# Fitting a nanobody to the HicB antitoxin

The target, a HicB family antitoxin from a type II toxin-antitoxin system of Hyphomicrobiales, posed a problem of mixed chemistry. Its site set exposed aromatic rings and low-lying glycine and alanine residues among several glutamates. A binder had to cover the nonpolar surface without stranding those carboxylates away from water or a polar partner.

Target sequence: MRHFLAILEDAGPNHAVGVWFPDVPGCFSAGDTFDEALVNAREALASHLALLRSEGAALPSPRTIEELKRDSEVAGELKDYIVAAVDYDEAAISEAAE

Starting nanobody: DVQLVESGGGLVQPGGSLRLSCAASGDISSDSIMGWYRQAPGKQRELVATISFTGYAYYADSVKGRFTISRDNAKNTVYLQMNSLRPEDTAVYYCNAIQFRGGGGGEQYWGQGTLVTVSS

Modelled complex:
Amino acid sequence: MRHFLAILEDAGPNHAVGVWFPDVPGCFSAGDTFDEALVNAREALASHLALLRSEGAALPSPRTIEELKRDSEVAGELKDYIVAAVDYDEAAISEAAE
Amino acid sequence: DVQLVESGGGLVQPGGSLRLSCAASGDISSDSIMGWYRQAPGKQRELVATISFTGYAYYADSVKGRFTISRDNAKNTVYLQMNSLRPEDTAVYYCNAIQFRGGGGGEQYWGQGTLVTVSS
């Protein structure tokens, strides 16, 4: 299992927890709680990567937290929001694309 | 139900500018992600820019520094300011919204597309 790091945005008690991935542009998820948002993010990531593979697009490569901290476009978000590692099954994605 | 209506496309010379608008109407939630994709003839649709729940803007490398996405949450309208346009930017531009109502993947909505042609 490999993982991509995700940003979990909590906009307040009357809003969903939003999820986006610094290294997977266009992949989004959400949930009513942090736990739900993480569960949903796993499925969103798997579906997104499978779609990219099926379209012949290059799959993104995950960066580590240290690498993201050095990216000036992302570093502020890492300080402001909760960061989670979201696992994906690399073999299952390759198989779905076939 | 949500409807997206795009405007602002047209013919422009290289180096010129255009501003695209996309108004969302219907049962659109403030917890939606909005963005822009484009599709050139013979190519797959590609992501151009998105804006997150809290206003974080992402740009594809090919447009970074030239395009600016912004959003007016009160009007549920997203904008794409396109500067320094190049012939390679010629495409149909699609507005996208993803609305989350307790599902993992969210409901996706697409506009009809607006054509941008960059040619001398």

The structures, like the effects of each mutation, were computed predictions rather than measurements. Residues are numbered sequentially along each chain, not by an antibody scheme. Each variant was built on and compared with the best design so far, called the reference.

## CDR2, from Pro25 to Glu9 of the target

Tyr58Trp in the binder was predicted to be about on par with the reference, the starting nanobody. Both rings rested against the target's Pro25. Aromatic faces pair well with proline, and the larger indole apparently added nothing, so Tyr58 stayed.

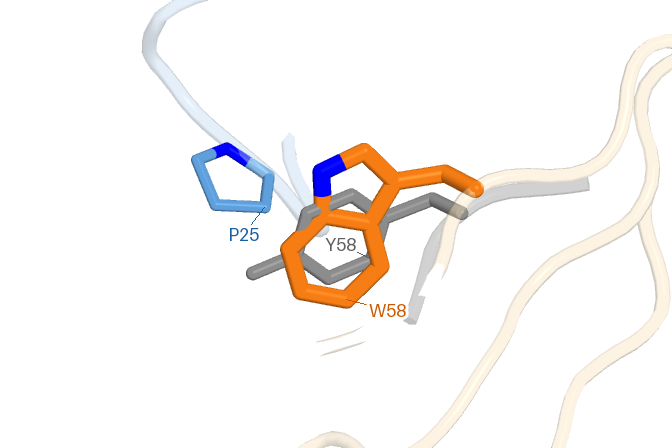
Tyr58Trp beside the target's Pro25, with the old side chain in gray, the new one in orange and target residues in blue. Dashes in these pictures mark polar contacts in a single prediction; the text follows the consensus of the predictions, so the two can differ.

Ser52Glu seemed, in the prediction, unfavorable to binding. The serine had hydrogen bonded to the target's Glu9, whereas the variant could not be placed reliably. Replacing a small donor with a longer, negative side chain next to a carboxylate was a plausible cause.

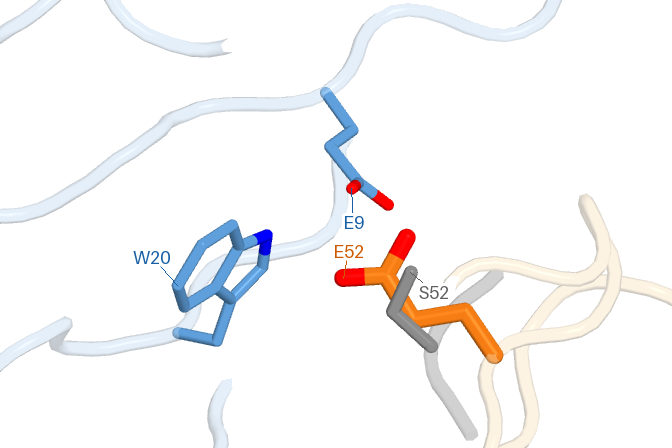
Ser52Glu laid onto the earlier pose, with the target's Glu9 and Trp20.

The Thr54Arg variant was expected to bind much more weakly than the reference. Threonine had touched and hydrogen bonded to the target's Glu9 and Tyr81, with its backbone also bonding to Glu9. Arginine might seem a natural partner for glutamate, but no dependable pose emerged, leaving the loss in this background unexplained.

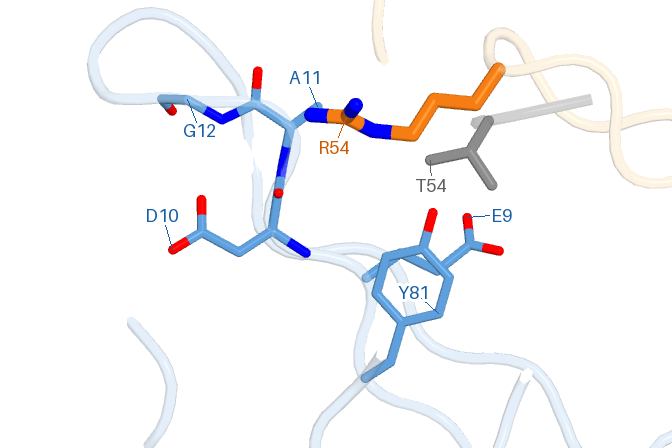
Thr54Arg laid onto the earlier pose, with the target's Glu9, Ala11 and Tyr81.

## CDR3 and Phe53, around the target's Ala30

With Gly102Asp in CDR3, predicted binding was about level with the reference. Glycine had only grazed the target's Glu36, and aspartate brought a like charge near the target's Asp32. Water may have screened the repulsion at this edge of the site. The mutation was not kept.

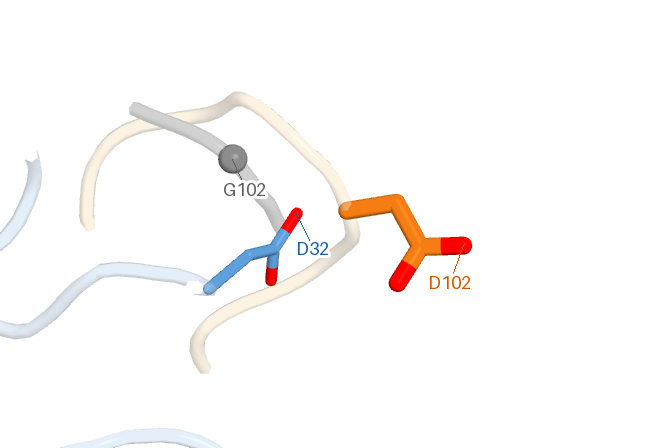
Gly102Asp near the target's Asp32.

Phe53Trp in CDR2 appeared detrimental to modelled binding. The phenyl ring had lain over the target's Ala16, Gly18 and Ala30, whose minimal side chains let a flat ring approach the backbone. The variant had no trustworthy pose, but the indole may have been too broad for that space.

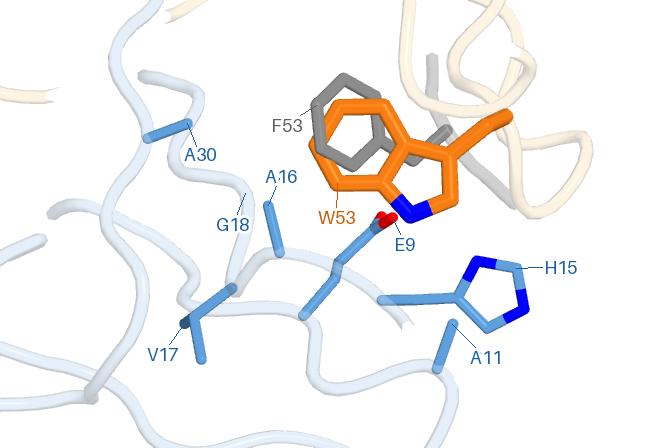
Phe53Trp with the target's Ala16, Gly18 and Ala30.

The Phe53Tyr variant was predicted to show far weaker binding, and it too lacked a reliable pose. Only a hydroxyl had been added to the ring covering the target's Ala16, Gly18 and Ala30. That group perhaps found neither room nor a hydrogen-bond partner, and Phe53 remained.

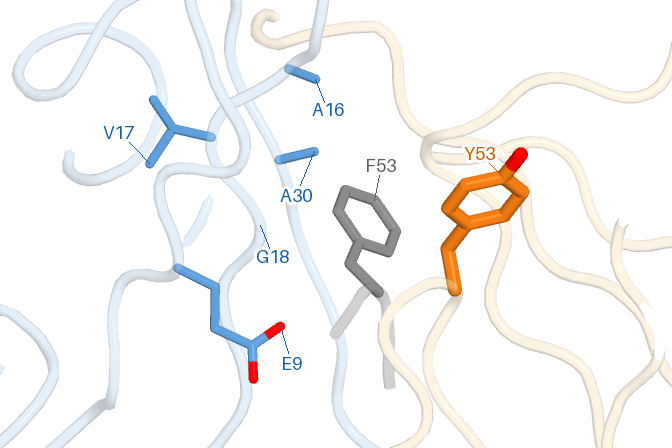
Phe53Tyr laid onto the earlier pose, with the target's Ala16, Gly18 and Ala30.

Gly104Lys in CDR3 gave what was likely a poorer binder in the model. Glycine had made only glancing contact with the target's Ser29, Ala30 and Asn40. With no settled pose for the variant, the cause was unclear, though a positive charge was evidently no automatic benefit against this acidic protein.

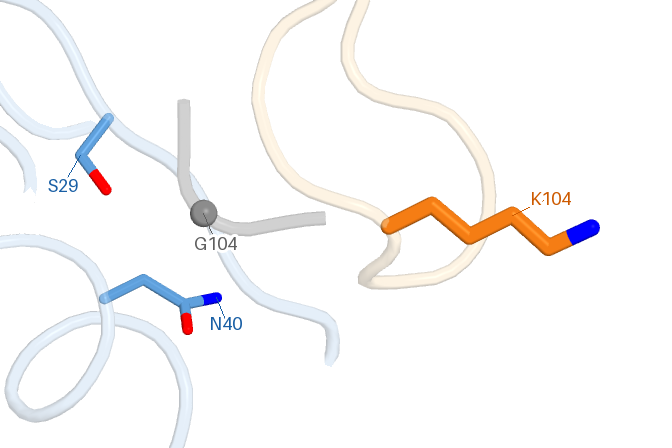
Gly104Lys laid onto the earlier pose, with the target's Ser29 and Asn40.

## CDR1, by the target's Phe28 and His15

Ile33Pro was predicted to favor binding, and it became the new reference. Proline, like isoleucine, sat against the target's Phe28, which the binder's Phe53 now reached too. Meanwhile the binder's Asp31 and Phe53 both lost contact with the target's Ala16. Proline restricts the backbone and offers a compact nonpolar ring, so it may have helped the loops seat around Phe28.

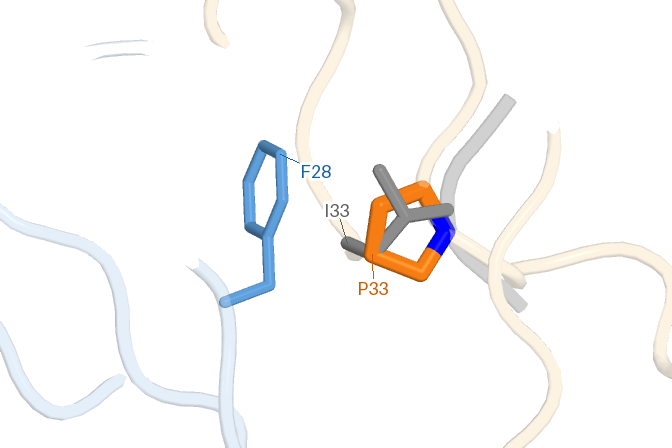
Ile33Pro against the target's Phe28.

The Asp31Glu variant was expected to bind about as well as this reference. Aspartate no longer had a consistent partner, and the longer glutamate reached the target's His15 to form a hydrogen bond. An exposed bond of this kind competes with water, which could explain the lack of gain. Asp31 stayed.

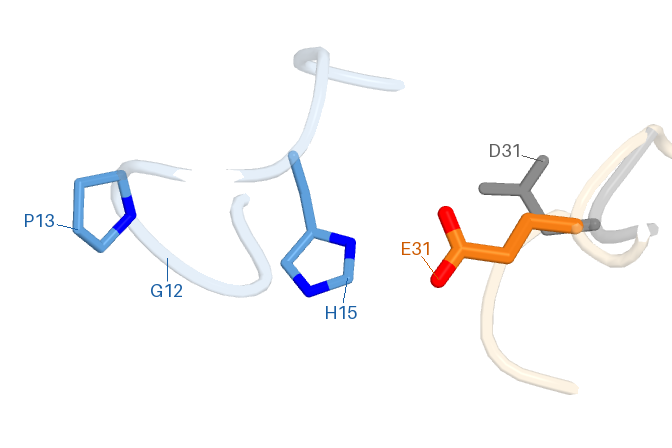
Asp31Glu with the target's Gly12, Pro13 and His15.

## The loops over the target's strands

Thr54Arg, now placed alongside Pro33, yielded a predicted better binder and was carried forward. Arginine gave up threonine's side-chain hydrogen bond to the target's Glu9 but kept the backbone one, and it lay along the target's Glu9, Ala11 and Tyr81. The binder's Ser52 also gained contact with the target's Trp20, and the backbone of Phe53 bonded to Glu9.

No salt bridge appeared, so the benefit may have come from the long side chain's packing and a closer fit of CDR2. This variant differed from the earlier Thr54Arg variant only at position 33, showing that arginine's predicted effect depended on the residue there.

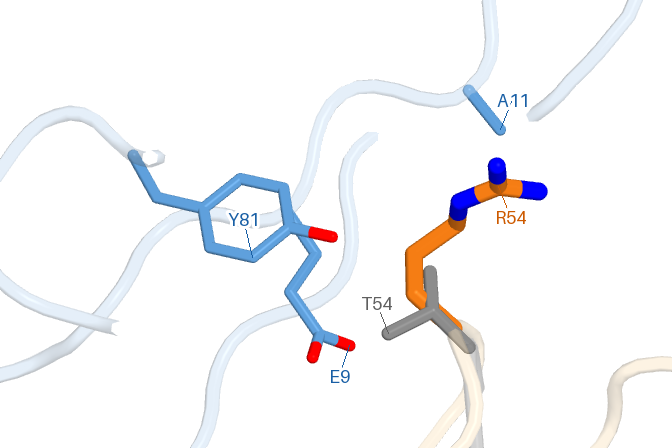
Thr54Arg with the target's Glu9, Ala11 and Tyr81.

Phe100Tyr in CDR3 seemed inconsequential for computed binding and was not adopted. Phenylalanine had covered the target's Phe28, Ser29 and Ala30. Tyrosine instead met the target's Ala16, Ala30 and Gly31 and hydrogen bonded to Glu36, while the binder's Phe53 picked up Ser29. The new polar contact may simply have offset the departure from Phe28.

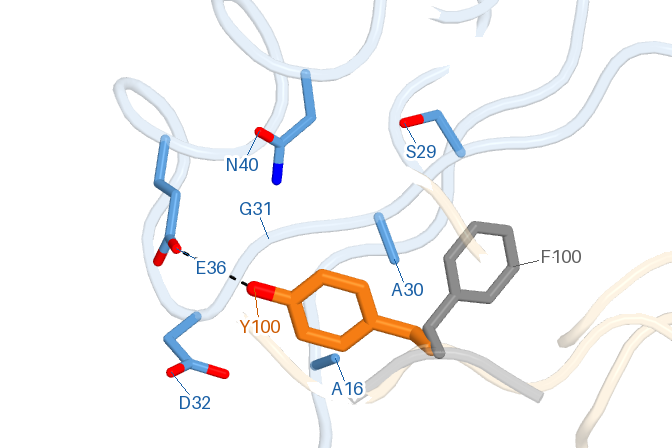
Phe100Tyr with the target's Ala16, Ser29, Ala30, Gly31 and Glu36.

The Phe53Tyr variant of the Pro33/Arg54 reference was predicted to bind far more weakly. Phenylalanine had covered the target's Gly18 and Ala30 while its backbone bonded to Glu9, and tyrosine again left the pose uncertain. The same result in both backgrounds suggested a snug, nonpolar space.

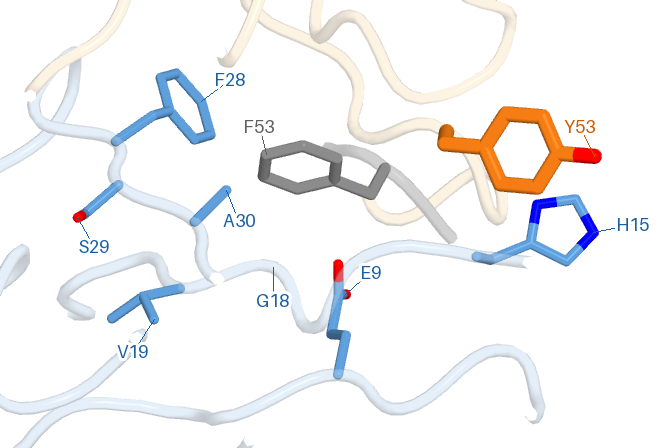
Phe53Tyr laid onto the earlier pose, with the target's Glu9, Gly18 and Ala30.

Pro33Tyr in CDR1 made for a poorer binder by prediction. Tyrosine kept contact with the target's Phe28, reached Gly18 and Trp20, and hydrogen bonded to Glu9 and the Val19 backbone. The binder's Asp31 also regained the target's His15 and Ala16. However, the binder's Ser52 lost the target's Trp20, and Ile98 lost Phe28. The large ring seemed to win its contacts at its neighbors' expense, and Pro33 stayed.

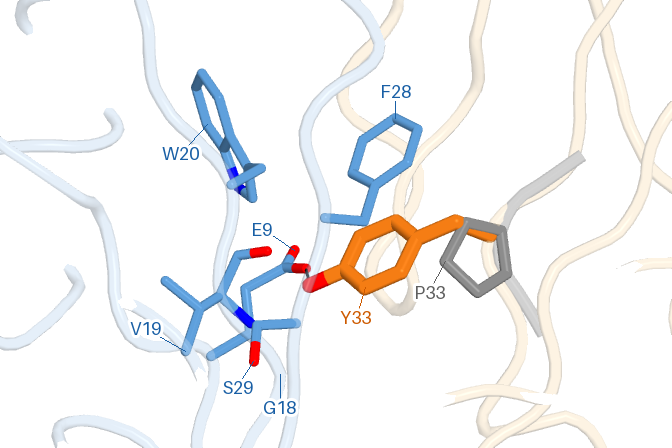
Pro33Tyr with the target's Glu9, Gly18, Val19, Trp20 and Phe28.

Ser52Tyr appeared highly unfavorable to modelled binding. Serine had hydrogen bonded to the target's Glu9 and touched Trp20. Tyrosine pressed against the target's Glu9, Gly18, Trp20 and Phe28 without that bond, and the pose shifted. The binder's Phe53 moved from the target's Ala30 toward Glu9 and Ala11, and both Phe53 and Arg54 lost their backbone bonds to Glu9. Together with Ser52Glu, this implied that position 52 needed to stay small.

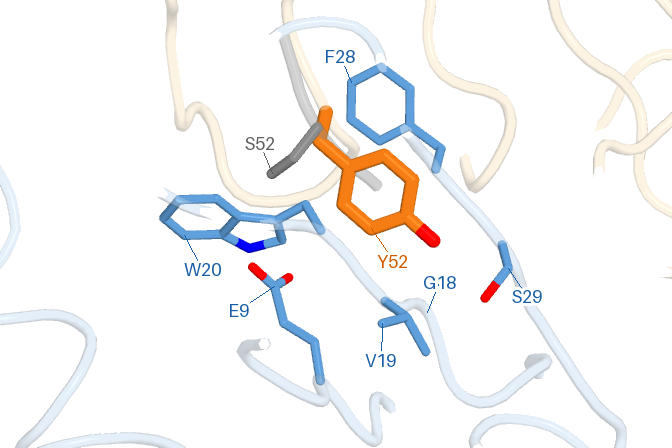
Ser52Tyr with the target's Glu9, Gly18, Trp20 and Phe28.

## The flanks, by the target's Pro25, Trp20 and Asn40

The Tyr58Ser variant was expected to show much weaker binding than the reference. Serine made no lasting contact where tyrosine had covered the target's Pro25, and the salt bridge from the binder's Lys64 to the target's Glu73 disappeared. The ring may therefore have steadied this whole flank.

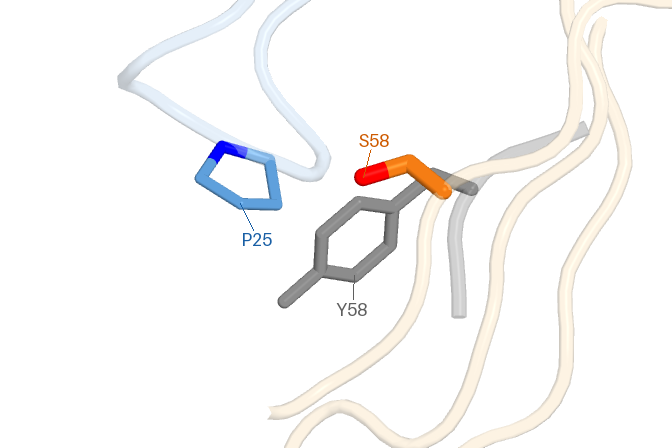
Tyr58Ser beside the target's Pro25.

Tyr56Lys in CDR2 was likewise predicted to give a far poorer binder. Tyrosine had lain against the target's Trp20 and Glu77 and hydrogen bonded to the Glu73 backbone. Lysine still touched Trp20 and formed a salt bridge with Glu77, but the Glu73 bond vanished, as did the backbone bond from the binder's Phe53 to the target's Glu9. A flexible chain with an ion pair was apparently a poor substitute for a rigid ring and its hydroxyl.

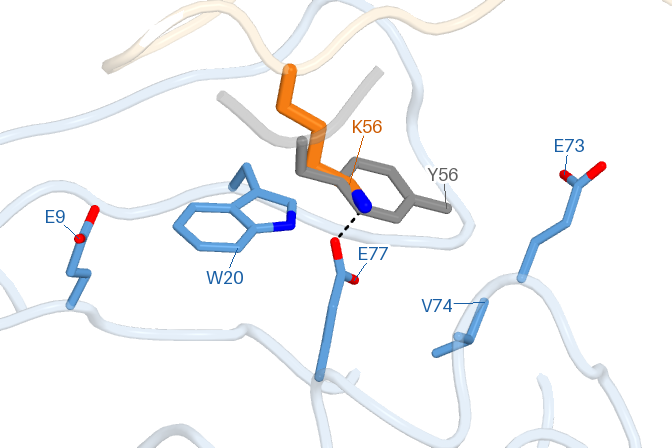
Tyr56Lys with the target's Glu9, Trp20, Glu73 and Glu77.

Gly104Val seemed to make little difference to computed binding and was not kept. Glycine had brushed the target's Asn40, whereas valine touched the target's Glu43 and the backbone of the binder's Gly103 bonded to Asn40. Unlike lysine in the starting design, a short nonpolar side chain was tolerated here, although the new contacts brought no evident gain.

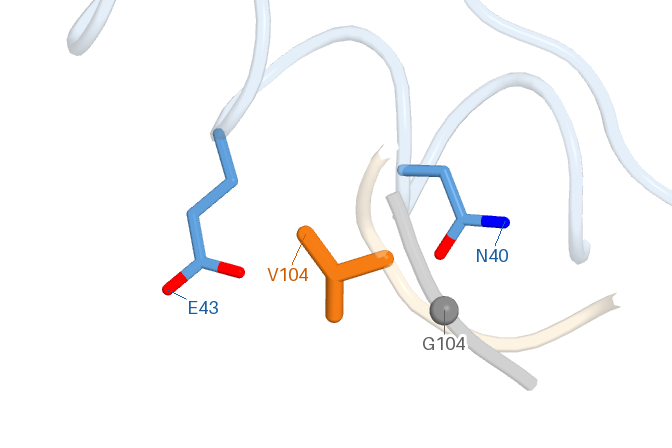
Gly104Val with the target's Asn40 and Glu43.

The Tyr58Ile variant was predicted to bind much more weakly than the reference. Isoleucine kept contact with the target's Pro25 and added Trp20, so contacts alone did not explain the loss. Since tryptophan had been tolerated and serine had not, the position probably called for a flat aromatic face and not merely a hydrophobic group.

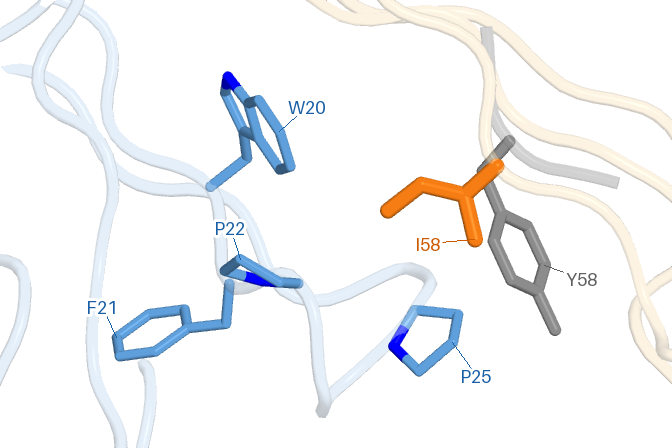
Tyr58Ile with the target's Trp20 and Pro25.

## The whole interface

The best design was Ile33Pro/Thr54Arg. It was predicted to bind far better than the starting nanobody, with moderate confidence in the modelled interface.

Final sequence: DVQLVESGGGLVQPGGSLRLSCAASGDISSDSPMGWYRQAPGKQRELVATISFRGYAYYADSVKGRFTISRDNAKNTVYLQMNSLRPEDTAVYYCNAIQFRGGGGGEQYWGQGTLVTVSS

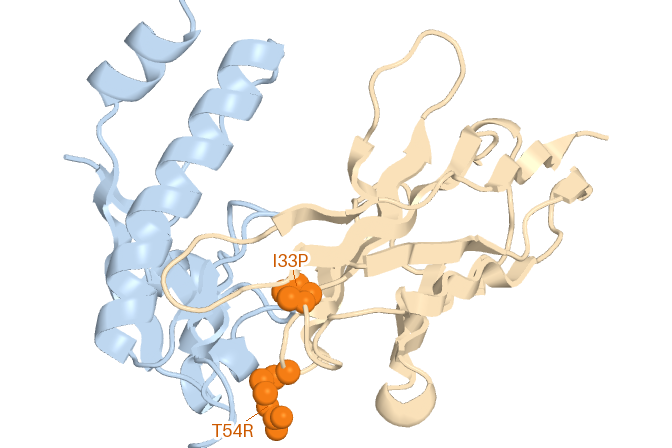
The final complex, with the target in pale blue, the binder in pale orange and the side chains of Ile33Pro/Thr54Arg as orange spheres.

The predictions favored a nonpolar cluster around the target's Phe28, formed by a compact proline at binder position 33 together with Thr50, Ile98 and Phe100, where tyrosine was also tolerated. In CDR2 they favored a small hydrogen-bonding serine at 52 and phenylalanine at 53 over the target's Gly18 and Ala30. Arginine at 54 was preferred, but only in the Pro33 background, and the backbones of both 53 and 54 bonded to the target's Glu9.

On the flank, the predictions favored tyrosine at binder position 56 against the target's Trp20, and an aromatic ring at 58 against Pro25. The framework added contacts that were never varied directly: Leu47 with the target's Pro25, Gln44 with the Glu55 backbone and Lys64 with Glu73.

The changes to avoid, by the same predictions, were a large ring at binder position 33, bulk or negative charge at 52, any enlargement of Phe53, lysine at 56 or 104, and loss of the ring at 58. Extra contacts at 31, 100 and 104 offered no modelled advantage. Despite its acidity, this target appeared to reward close-fitting rings and a well-seated CDR2 more than added salt bridges.